# Computational redesign of a nanobody against a homeodomain-like protein from *Gigaspora*

## The target and its binding site

The target was a homeodomain-like protein from the fungus *Gigaspora*, and the sequence used may represent one domain of it. Proteins of this class are typically built from short helices and often bind DNA.

Target sequence: MSTNSQNVKGPWSSDEDSLLLNSLEEILQSAQQNKKSPQISWTAVARKVQTRSSKQCRERYINHLDCTIKKGPLTEEEQNLIRRLLRKTTSYASIASKLPGRTPLQVKNFIYREKSKESERIKSQMSISNIVNSINR

The binder was a nanobody, a single antibody domain that contacts its target mainly through three loops, CDR1, CDR2 and CDR3.

Starting nanobody: QVQLVETGGGLVQAGGSLRLSCATSGFSIRLAGLGWYRQAPGKERELVASISLDRPPEYADSVKGRFTISRDNAKNTISLEMNSLKPDDTAVYYCNIKDPFRGGKENWGQGTQVTVSS

Predicted starting complex, target first:
């Protein structure tokens, strides 16, 4: 008896990852054998995986299974580059294109952490200022 | 057994060009993370160029515009075209393959020496 639901949410299983990767390998191998440019149909990939949408399959590959992605924390140089690029654009994809091996998701997560840190710093300064103003009154 | 053999290194004058090649066997490179790294004496190994299935090739800032990574899936080879070479490019160059079916397990070649004289 199957309890599988279409478009499952939550963490990807190793079986789902294998289905995704095997589907991609088949597509690329077929294109090579037919001497055609490889074209990835994420709809075809999703049909093989069966539990995830085409969008979920593409996002799983580009953010997690693509082995050229750097997995560790951003270096200080990468962080400083993001800060400089934010003066020119708010596009995470545009920024990530200037950071080899980094995804728009990694850039987004860094920017949100920076905004959170600045918000807490401002709240702390405002709290101190309010105490000083209260004392001086 | 996965094997990677780099060729094409050598001695070249500044401003010259070299083409490195990495012959792979025992492994399909179609989905692999593919890269060239280099290590100069006394320095850490650094990424020079990488290429994947769904993103454009990526390069270290120091080589952008001068180096080009490419792949040939039918021949199971990875190449690095190096133009406008500088003495700072002197290093041992390594081919690297990351296997997505093995959680990104890395495979390294033995390396090929590139020496750029002024």
């Amino acid at each position: 008896m199957s309890t599988n639901s279409q478009n499952v949410k939550g963490p990807w299983s190793s079986d789902e990852d294998s289905l995704l990767l095997n589907s991609l390998e088949e597509i690329l191998q077929s294109a090579q054998q037919n001497k055609k440019s490889p074209q990835i149909s994420w709809t075809a990939v999703a049909r093989k995986v069966q539990t995830r949408s085409s969008k979920q399959c593409r996002e799983r590959y580009i953010n997690h299974l693509d082995c050229t992605i750097k997995k560790g924390p951003l270096t200080e140089e990468e962080q400083n580059l993001i800060r400089r690029l934010l003066r020119k654009t708010t596009s995470y994809a545009s920024i990530a294109s200037k950071l080899p091996g980094r995804t728009p998701l990694q850039v987004k997560n860094f920017i949100y952490r920076e905004k959170s840190k600045e918000s807490e710093r401002i709240k702390s300064q405002m709290s101190i200022s309010n105490i000083v103003n209260s004392i001086n009154r | 057994q996965v094997q990677l053999v780099e060729t094409g290194g050598g001695l070249v004058q500044a401003g010259g060009s070299l083409r490195l090649s990495c012959a792979t066997s025992g492994f399909s490179i179609r989905l692999a993370g593919l890269g060239w790294y280099r290590q100069a004496p006394g320095k850490e190994r650094e990424l020079v160029a990488s290429i994947s299935l769904d993103r454009p090739p990526e390069y270290a800032d120091s080589v952008k515009g001068r180096f080009t990574i490419s792949r040939d899936n039918a021949k199971n080879t990875i190449s690095l075209e190096m133009n406008s070479l500088k003495p700072d490019d002197t290093a041992v160059y390594y081919c690297n393959i990351k296997d997505p079916f093995r959680g990104g397990k890395e495979n390294w070649g033995q390396g090929t020496q590139v020496t750029v004289s002024s």

Residues in both chains are numbered sequentially from the first residue shown. All structures and binding effects described here were computed; none was measured in the laboratory.

The site combined helical and loop surfaces. Its helices presented a nonpolar area containing Leu21, Leu24, Leu28, Trp42 and Tyr61, bordered by Glu25 and Gln32. Its loops contributed Ile40, the stretch from Asp66 to Lys70, and the segment from Pro100 to Thr103. The site therefore offered greasy surface, two acidic residues and a basic lysine within reach of one binder.

In the starting model, CDR1 of the nanobody lay over the helices. Its Leu31 sat among target Leu21, Leu24, Glu25 and Leu28, while its Arg30 formed a salt bridge with Glu25. In CDR2, binder Leu53 covered Leu24, Leu28, Ile40 and Tyr61, and binder Arg55 paired with Asp66. In CDR3, binder Pro100 and Phe101 both rested on target Leu21.

Each design below was compared with the parent, meaning the best design up to that point. Only substitutions predicted to improve on the parent were carried forward.

## R55F/F101G

The first design replaced Arg55 in CDR2 with phenylalanine and Phe101 in CDR3 with glycine. The calculation strongly disfavored the pair, and the starting nanobody remained the parent. Arg55 had formed a salt bridge with target Asp66 and a hydrogen bond to Thr68, while Phe101 had rested on Leu21. The model of the variant was too uncertain for its new contacts to be read. A plausible reason is that phenylalanine carries no charge with which to answer Asp66, although the simultaneous loss of the ring at position 101 prevents a firm assignment.

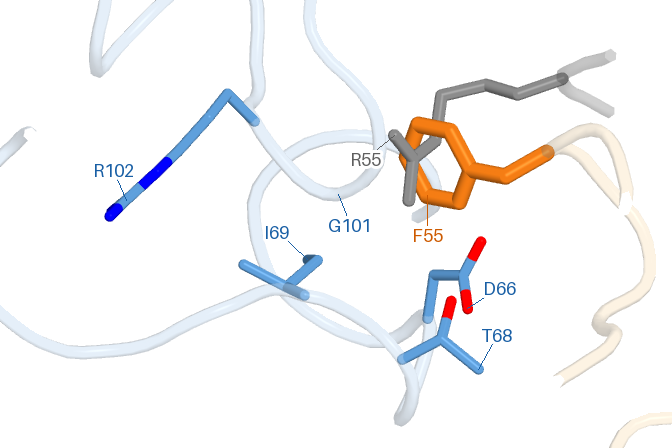
Close-up of R55F, with the old side chain in gray, the new one in orange, and target residues Asp66, Thr68, Ile69, Gly101 and Arg102 in blue. Dashes in these pictures mark polar contacts in a single prediction; the text follows the consensus of the predictions, so the two can differ.

## S52Q/Y59F

Two CDR2 residues were changed in this design: Ser52 to glutamine and Tyr59 to phenylalanine. A predicted loss followed, and the parent was unchanged. Ser52 had made a hydrogen bond to target Asp66 and lain against Thr68. Gln52 kept the contact with Thr68 and formed a hydrogen bond there, but no longer reached Asp66. Position 59 had no steady target contact before or after the change. The longer side chain may have suited the space at position 52 poorly, though the contacts do not exclude an indirect effect of Y59F.

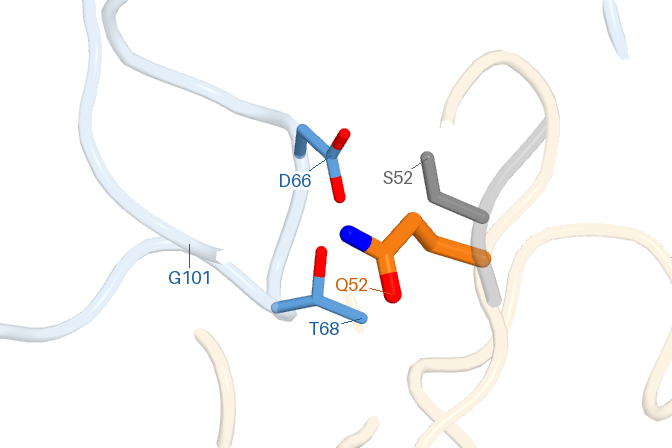
Close-up of S52Q with target residues Asp66, Thr68 and Gly101.

## G33L/S52R

Here Gly33 in CDR1 became leucine and Ser52 in CDR2 became arginine. The predicted effect was negative, so neither substitution was retained. Gly33 had made only marginal contact with target Cys67 and Thr68, whereas Leu33 lay firmly against Thr68. Arg52, like the serine before it, contacted Thr68, but its hydrogen bond went to that residue instead of Asp66. Elsewhere, binder Leu31 lost its contact with Glu25, Leu53 its contact with Ile40, and Glu58 its contact with Pro100. The added bulk probably disturbed neighboring contacts, but the pair does not show which residue was responsible.

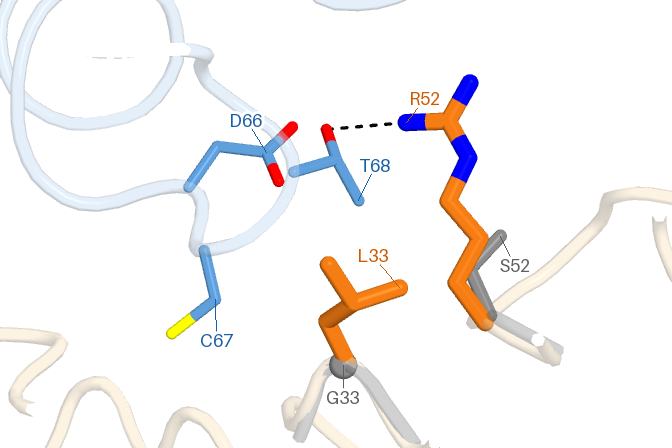
Close-up of S52R and G33L with target residues Asp66, Cys67 and Thr68, the old binder laid onto the new pose.

## S50N/E58R

This design altered both ends of CDR2, with Ser50 changed to asparagine and Glu58 to arginine. It was favored by the calculation and became the new parent. Ser50 had only grazed target Thr68, while Asn50 rested against it. Glu58 had lain on Pro100 and formed a hydrogen bond to the backbone of Gly101. Arg58 gave up that bond but covered both Pro100 and Gly101. It also placed a positive charge near target Lys70, which would ordinarily be unfavorable. The contacts therefore do not fully explain the predicted gain, and the two substitutions cannot be credited separately.

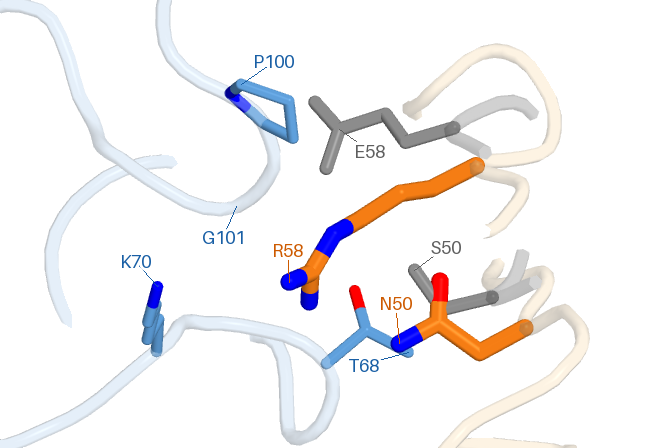
Close-up of E58R and S50N with target residues Thr68, Lys70, Pro100 and Gly101.

## S52G/R102A

The next design replaced Ser52 in CDR2 with glycine and Arg102 in CDR3 with alanine. A predicted gain resulted, and both substitutions entered the parent. This was not obvious from the contacts. In the parent, Ser52 had formed hydrogen bonds to target Asp66 and Thr68 and had lain against Thr68; Gly52 retained only a marginal contact with Thr68. Binder residue 102 had no steady target contact in either form. One inference is that a very small residue suits position 52, but the contacts do not account for the gain, and R102A may have contributed.

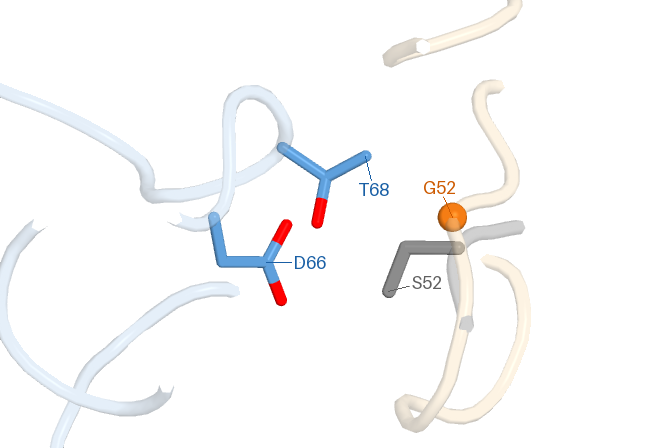
Close-up of S52G with target residues Asp66 and Thr68.

## N50S/R58K

This design returned residue 50 to serine and changed Arg58 to lysine, both in CDR2. The result was a predicted loss, and the parent kept Asn50 and Arg58. Asn50 had rested on target Thr68, a contact that Ser50 did not reproduce steadily. Arg58 had covered Lys70 and Pro100, whereas Lys58 held only Pro100. Binder Ala74 gained a contact with Gln32, while Phe101 lost one with Asn22. Because lysine preserved the positive charge, the narrower coverage by the side chain at position 58 is a more likely factor than charge, but N50S was changed with it.

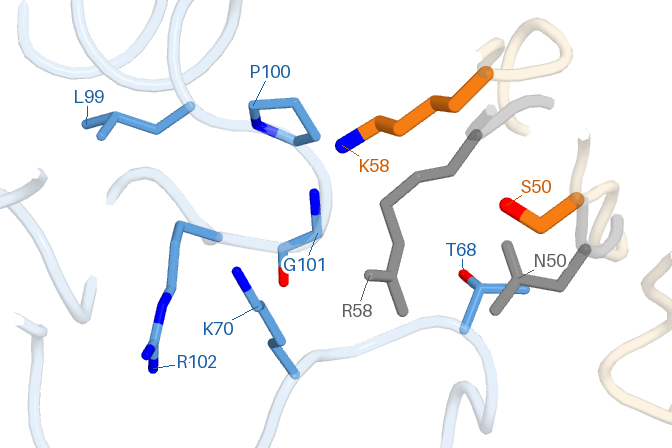
Close-up of R58K and N50S with target residues Thr68, Lys70, Leu99, Pro100, Gly101 and Arg102.

## G33P/R55K

Gly33 in CDR1 was changed to proline, and Arg55 in CDR2 to lysine. The calculation disfavored this design by a large margin, leaving the parent in place. In the parent, the side chain of Arg55 formed a salt bridge with target Asp66 and hydrogen bonds to the backbone of Ile62 and Arg102. Gly33 only brushed Cys67 and Thr68. No reliable arrangement was predicted for the variant. Lysine retains the positive charge but has fewer hydrogen-bonding groups than arginine, which may have mattered. The rigid proline is an equally possible cause.

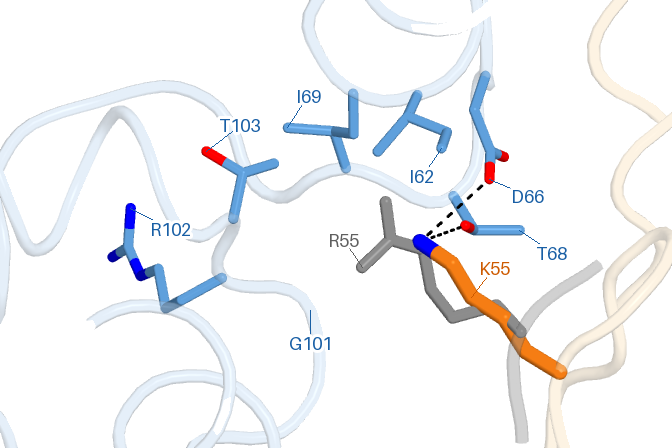
Close-up of R55K with target residues Ile62, Asp66, Thr68, Ile69, Gly101, Arg102 and Thr103.

## L53W/D99E

In this design, Leu53 of CDR2 became tryptophan and Asp99 of CDR3 became glutamate. A large predicted loss followed, and neither substitution was kept. Leu53 had filled a nonpolar area formed by target Leu28, Ile40 and Tyr61. Asp99 had made only slight contact with Cys67. The variant's placement was too uncertain to show what replaced these interactions. Tryptophan is also nonpolar but much larger than leucine, so a poor fit at position 53 is a reasonable inference, though not one isolated from D99E.

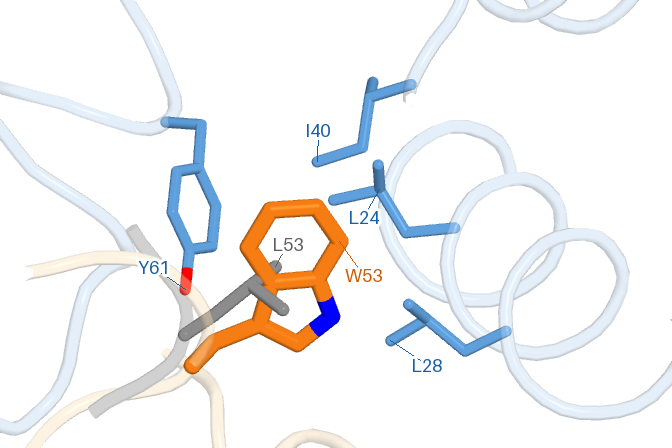
Close-up of L53W with target residues Leu24, Leu28, Ile40 and Tyr61, the variant laid onto the earlier design's pose.

## L31R/F101W

Leu31 in CDR1 was replaced by arginine, and Phe101 in CDR3 by tryptophan. The predicted effect was strongly negative, and the parent stood. Leu31 had lain among target Leu21, Leu24, Glu25 and Leu28. Arg31 exchanged that coverage for a salt bridge with Glu25. Trp101 retained Leu21, touched Glu25 and formed a hydrogen bond to Asn22, where Phe101 had rested on Leu21 and Asn22. The whole pose shifted: binder Asp54 gained contacts with Leu28 and Tyr61, but Ser28 lost its hydrogen bond to Glu25, and Arg30 lost its packing against Glu25 and Leu28. A charged side chain was probably a poor substitute for a nonpolar one among the leucines, despite its new ionic partner.

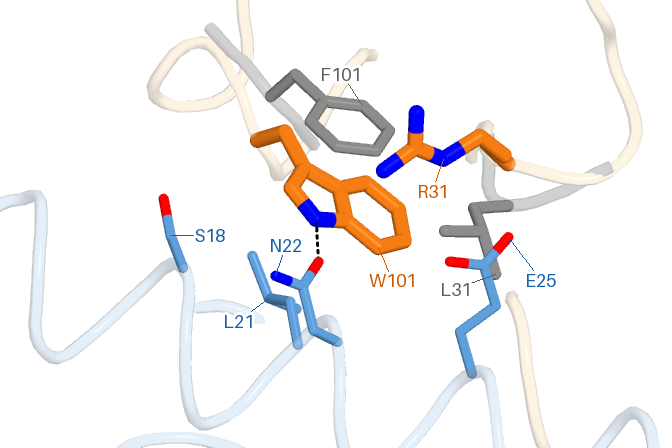
Close-up of L31R and F101W with target residues Ser18, Leu21, Asn22 and Glu25, the old binder laid onto the new pose.

## L31I/D54L

This design changed Leu31 in CDR1 to isoleucine and Asp54 in CDR2 to leucine. It was favored by the calculation, and both substitutions were carried forward. Ile31 kept the contacts with target Leu21, Leu24 and Glu25 but released Leu28. The larger change occurred at position 54, where aspartate had made no steady contact and leucine now lay against Trp42, Tyr61 and Ile62. Binder Ala74 also regained contact with Gln32. Replacing a charged residue with a nonpolar one beside this greasy surface is a likely source of the predicted gain, although the effect of L31I was not separated from it.

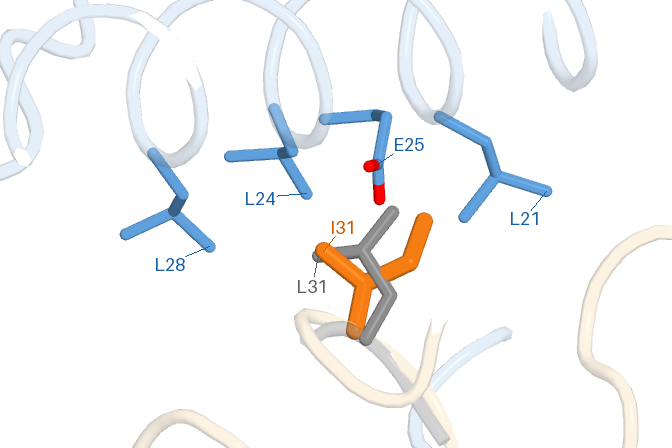
Close-up of L31I with target residues Leu21, Leu24, Glu25 and Leu28.

## I31K/L54M

The same two positions were changed again, Ile31 to lysine and Leu54 to methionine. The design suffered a large predicted loss and was set aside. Lys31 touched target Leu21, Asn22 and Glu25, with a hydrogen bond to Asn22 and a salt bridge with Glu25, but lost Leu24. Met54 reached Leu24, Ile40, Trp42 and Tyr61, and its backbone formed a hydrogen bond to Tyr61. Further contacts appeared at binder Leu53, Arg55 and Arg58. In exchange, Ser28 lost its hydrogen bond to Glu25, and Arg30 its packing on Leu28 and Gln29. As this balance does not look poor, contacts alone do not explain the result; the charge placed at position 31 is a possible cause.

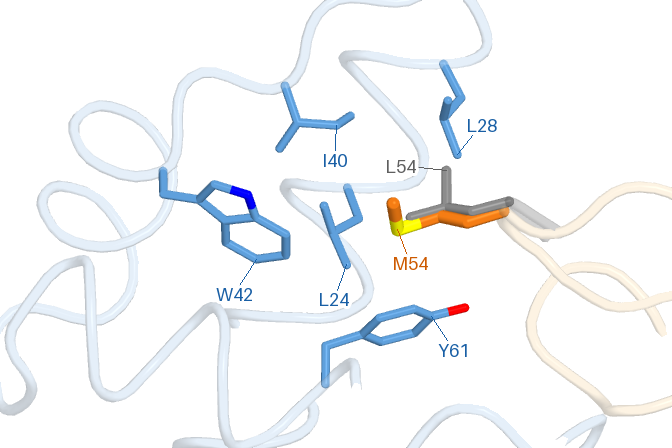
Close-up of L54M with target residues Leu24, Leu28, Ile40, Trp42 and Tyr61, the old binder laid onto the new pose.

## N50S/A102R

Asn50 in CDR2 and Ala102 in CDR3 were returned to the serine and arginine of the starting nanobody. The calculation found essentially no difference, and the parent was retained. Asn50 lost its contact with target Thr68 on becoming serine, while residue 102 lacked a steady contact in both forms. The contact made by Asn50 therefore appeared to carry little predicted weight, unless the two changes offset one another.

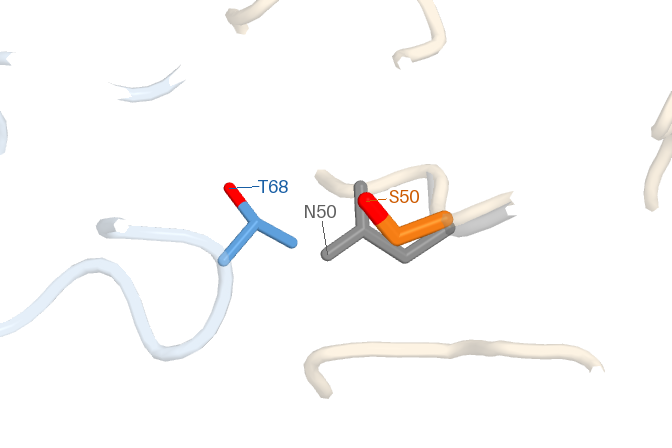
Close-up of N50S with target residue Thr68.

## L53F/P100K

Leu53 in CDR2 became phenylalanine, and Pro100 in CDR3 became lysine. This combination was disfavored by the calculation, so the parent remained. Phe53 contacted the same four target residues as leucine: Leu24, Leu28, Ile40 and Tyr61. Binder Pro100 had rested on Leu21 and Cys67, but Lys100 kept only Leu21. Exchanging a compact nonpolar residue for a charged one may have contributed to the loss, although the larger ring at position 53 cannot be excluded.

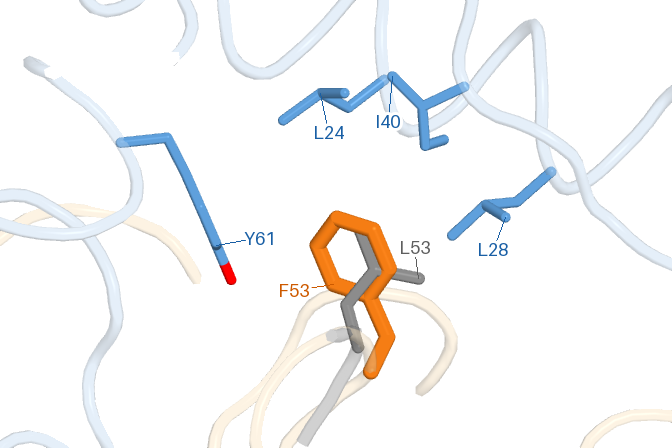
Close-up of L53F with target residues Leu24, Leu28, Ile40 and Tyr61.

## I31A/R55T

Two contact residues were shortened in this design, Ile31 of CDR1 to alanine and Arg55 of CDR2 to threonine. The predicted loss was large, and the parent was unchanged. Ile31 had covered target Leu21, Leu24 and Glu25; Ala31 barely met Glu25. Arg55 had combined its salt bridge to Asp66 with hydrogen bonds to the backbone of Ile62 and Arg102 and contact with Gly101. Thr55 instead formed hydrogen bonds to Asp66 and Thr68. Binder Arg30 also lost its hydrogen bond to Gln32. Lost nonpolar coverage and lost charge pairing both offer plausible explanations, and the design does not rank them.

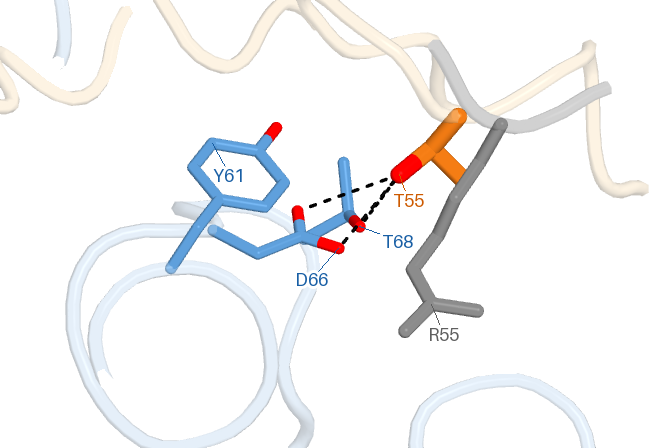
Close-up of R55T with target residues Tyr61, Asp66 and Thr68, the old binder laid onto the new pose.

## R55G/R58K

Both arginines of CDR2 were altered, Arg55 to glycine and Arg58 to lysine. A predicted loss was again the outcome, and neither change was adopted. Gly55 had no steady contact in place of the salt bridge and hydrogen bonds of Arg55. Arg58 had rested on target Lys70 and Pro100, while Lys58 only skimmed Thr68 and Gly101. Removing the charge that faced Asp66 probably contributed, but the share due to R58K is unknown.

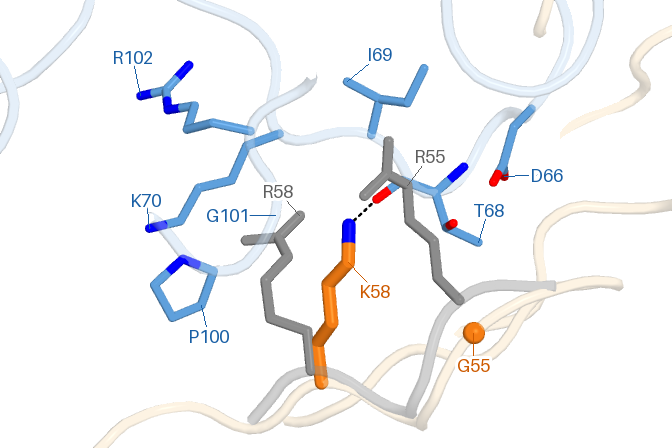
Close-up of R55G and R58K with target residues Asp66, Thr68, Ile69, Lys70, Pro100, Gly101 and Arg102.

## I31L/F101L

Ile31 in CDR1 and Phe101 in CDR3 were both changed to leucine. The predicted effect was close to neutral, and the parent was kept. Leu31 held target Leu21, Leu24 and Glu25 and added Leu28. Leu101 remained on Leu21 but left Asn22. Binder Leu53 lost contact with Leu24, and Ala74 with Gln32. All the residues exchanged were nonpolar, which may explain the small net effect.

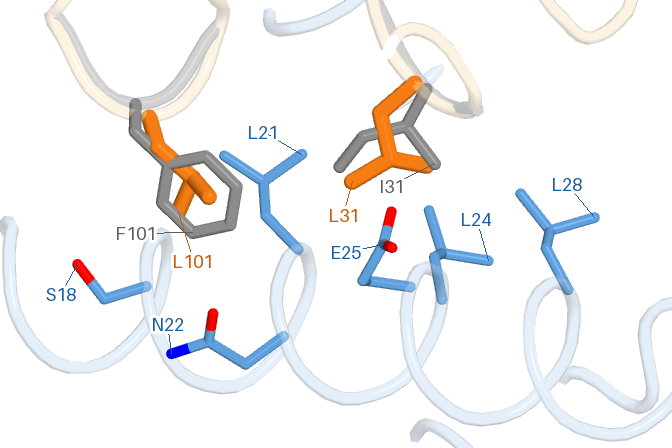
Close-up of I31L and F101L with target residues Ser18, Leu21, Asn22, Leu24, Glu25 and Leu28.

## F101H/G104K

In CDR3, Phe101 became histidine and Gly104 became lysine. The design was predicted to perform about as well as the parent, which was not replaced. His101 stayed on target Leu21 and exchanged packing against Asn22 for a hydrogen bond to it. Gly104 had barely met Cys67, and Lys104 made no steady contact. The retained contact with Leu21 may explain why so little changed.

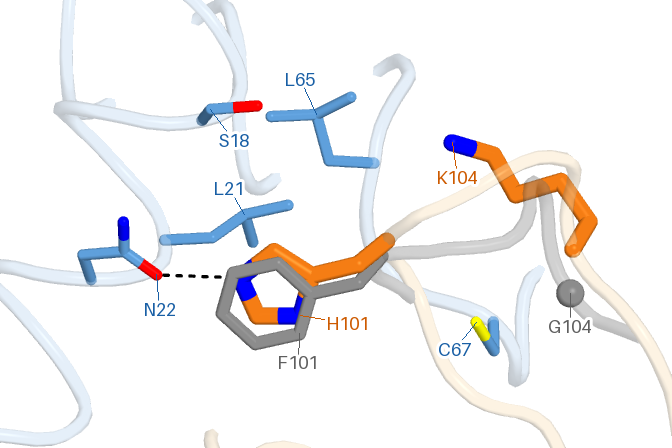
Close-up of F101H and G104K with target residues Ser18, Leu21, Asn22, Leu65 and Cys67.

## The best design

The best design overall was the parent established by L31I/D54L. It carried six substitutions relative to the starting nanobody, L31I, S50N, S52G, D54L, E58R and R102A, and showed a large predicted gain over it.

Best design: QVQLVETGGGLVQAGGSLRLSCATSGFSIRIAGLGWYRQAPGKERELVANIGLLRPPRYADSVKGRFTISRDNAKNTISLEMNSLKPDDTAVYYCNIKDPFAGGKENWGQGTQVTVSS

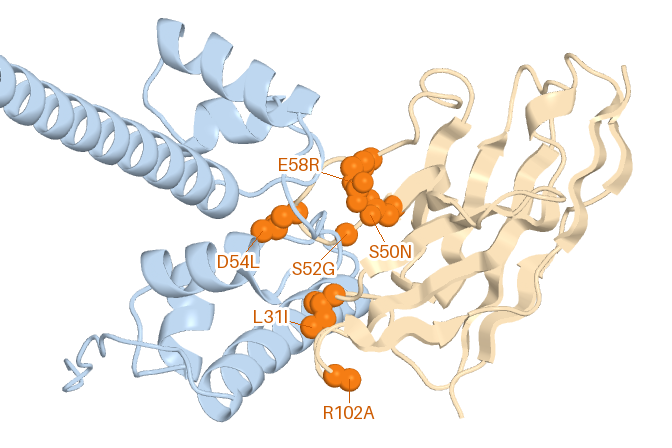
The whole final complex, with the target in pale blue, the binder in pale orange, and the side chains that differ from the start as orange spheres.

## What this target wants from a binder

The predictions favor a binder that covers the helical leucines with nonpolar side chains and meets Asp66 with arginine. At binder position 31, leucine and isoleucine both suited Leu21 and Leu24. Arginine, lysine and alanine there each belonged to a design with a large predicted loss, even where a new salt bridge to Glu25 formed. Leucine was the best choice tried at position 53, as the designs with phenylalanine or tryptophan were disfavored. At position 54, the predictions favor leucine over aspartate beside Trp42 and Tyr61; methionine was tested only together with I31K.

Arginine is the clearest preference at position 55. Phenylalanine, lysine, threonine and glycine all appeared in disfavored designs, though always with a second substitution. Arginine is also preferred at position 58, where both designs with lysine were disfavored, but its nearness to Lys70 leaves the reason uncertain. Position 52 appears to want a very small residue: glycine was in a favored design, glutamine and arginine in disfavored ones.

In CDR3, position 101 appears more permissive, since phenylalanine, leucine and histidine gave similar predictions while keeping contact with Leu21. Glycine and tryptophan there occurred only in strongly disfavored pairs. Proline at position 100 is best retained on present evidence, as is glycine at position 33. Positions 50 and 102 offered little to choose between the residues tried when changed together. Ser28, Arg30, Ala74 and Lys98 contacted the target but were never varied, so their importance remains untested.

The main things to avoid, according to these predictions, are charge at position 31, bulk at positions 52 and 53, and loss of the arginine facing Asp66. New contacts alone were not a reliable guide, as several designs gained them and were still predicted to bind less well.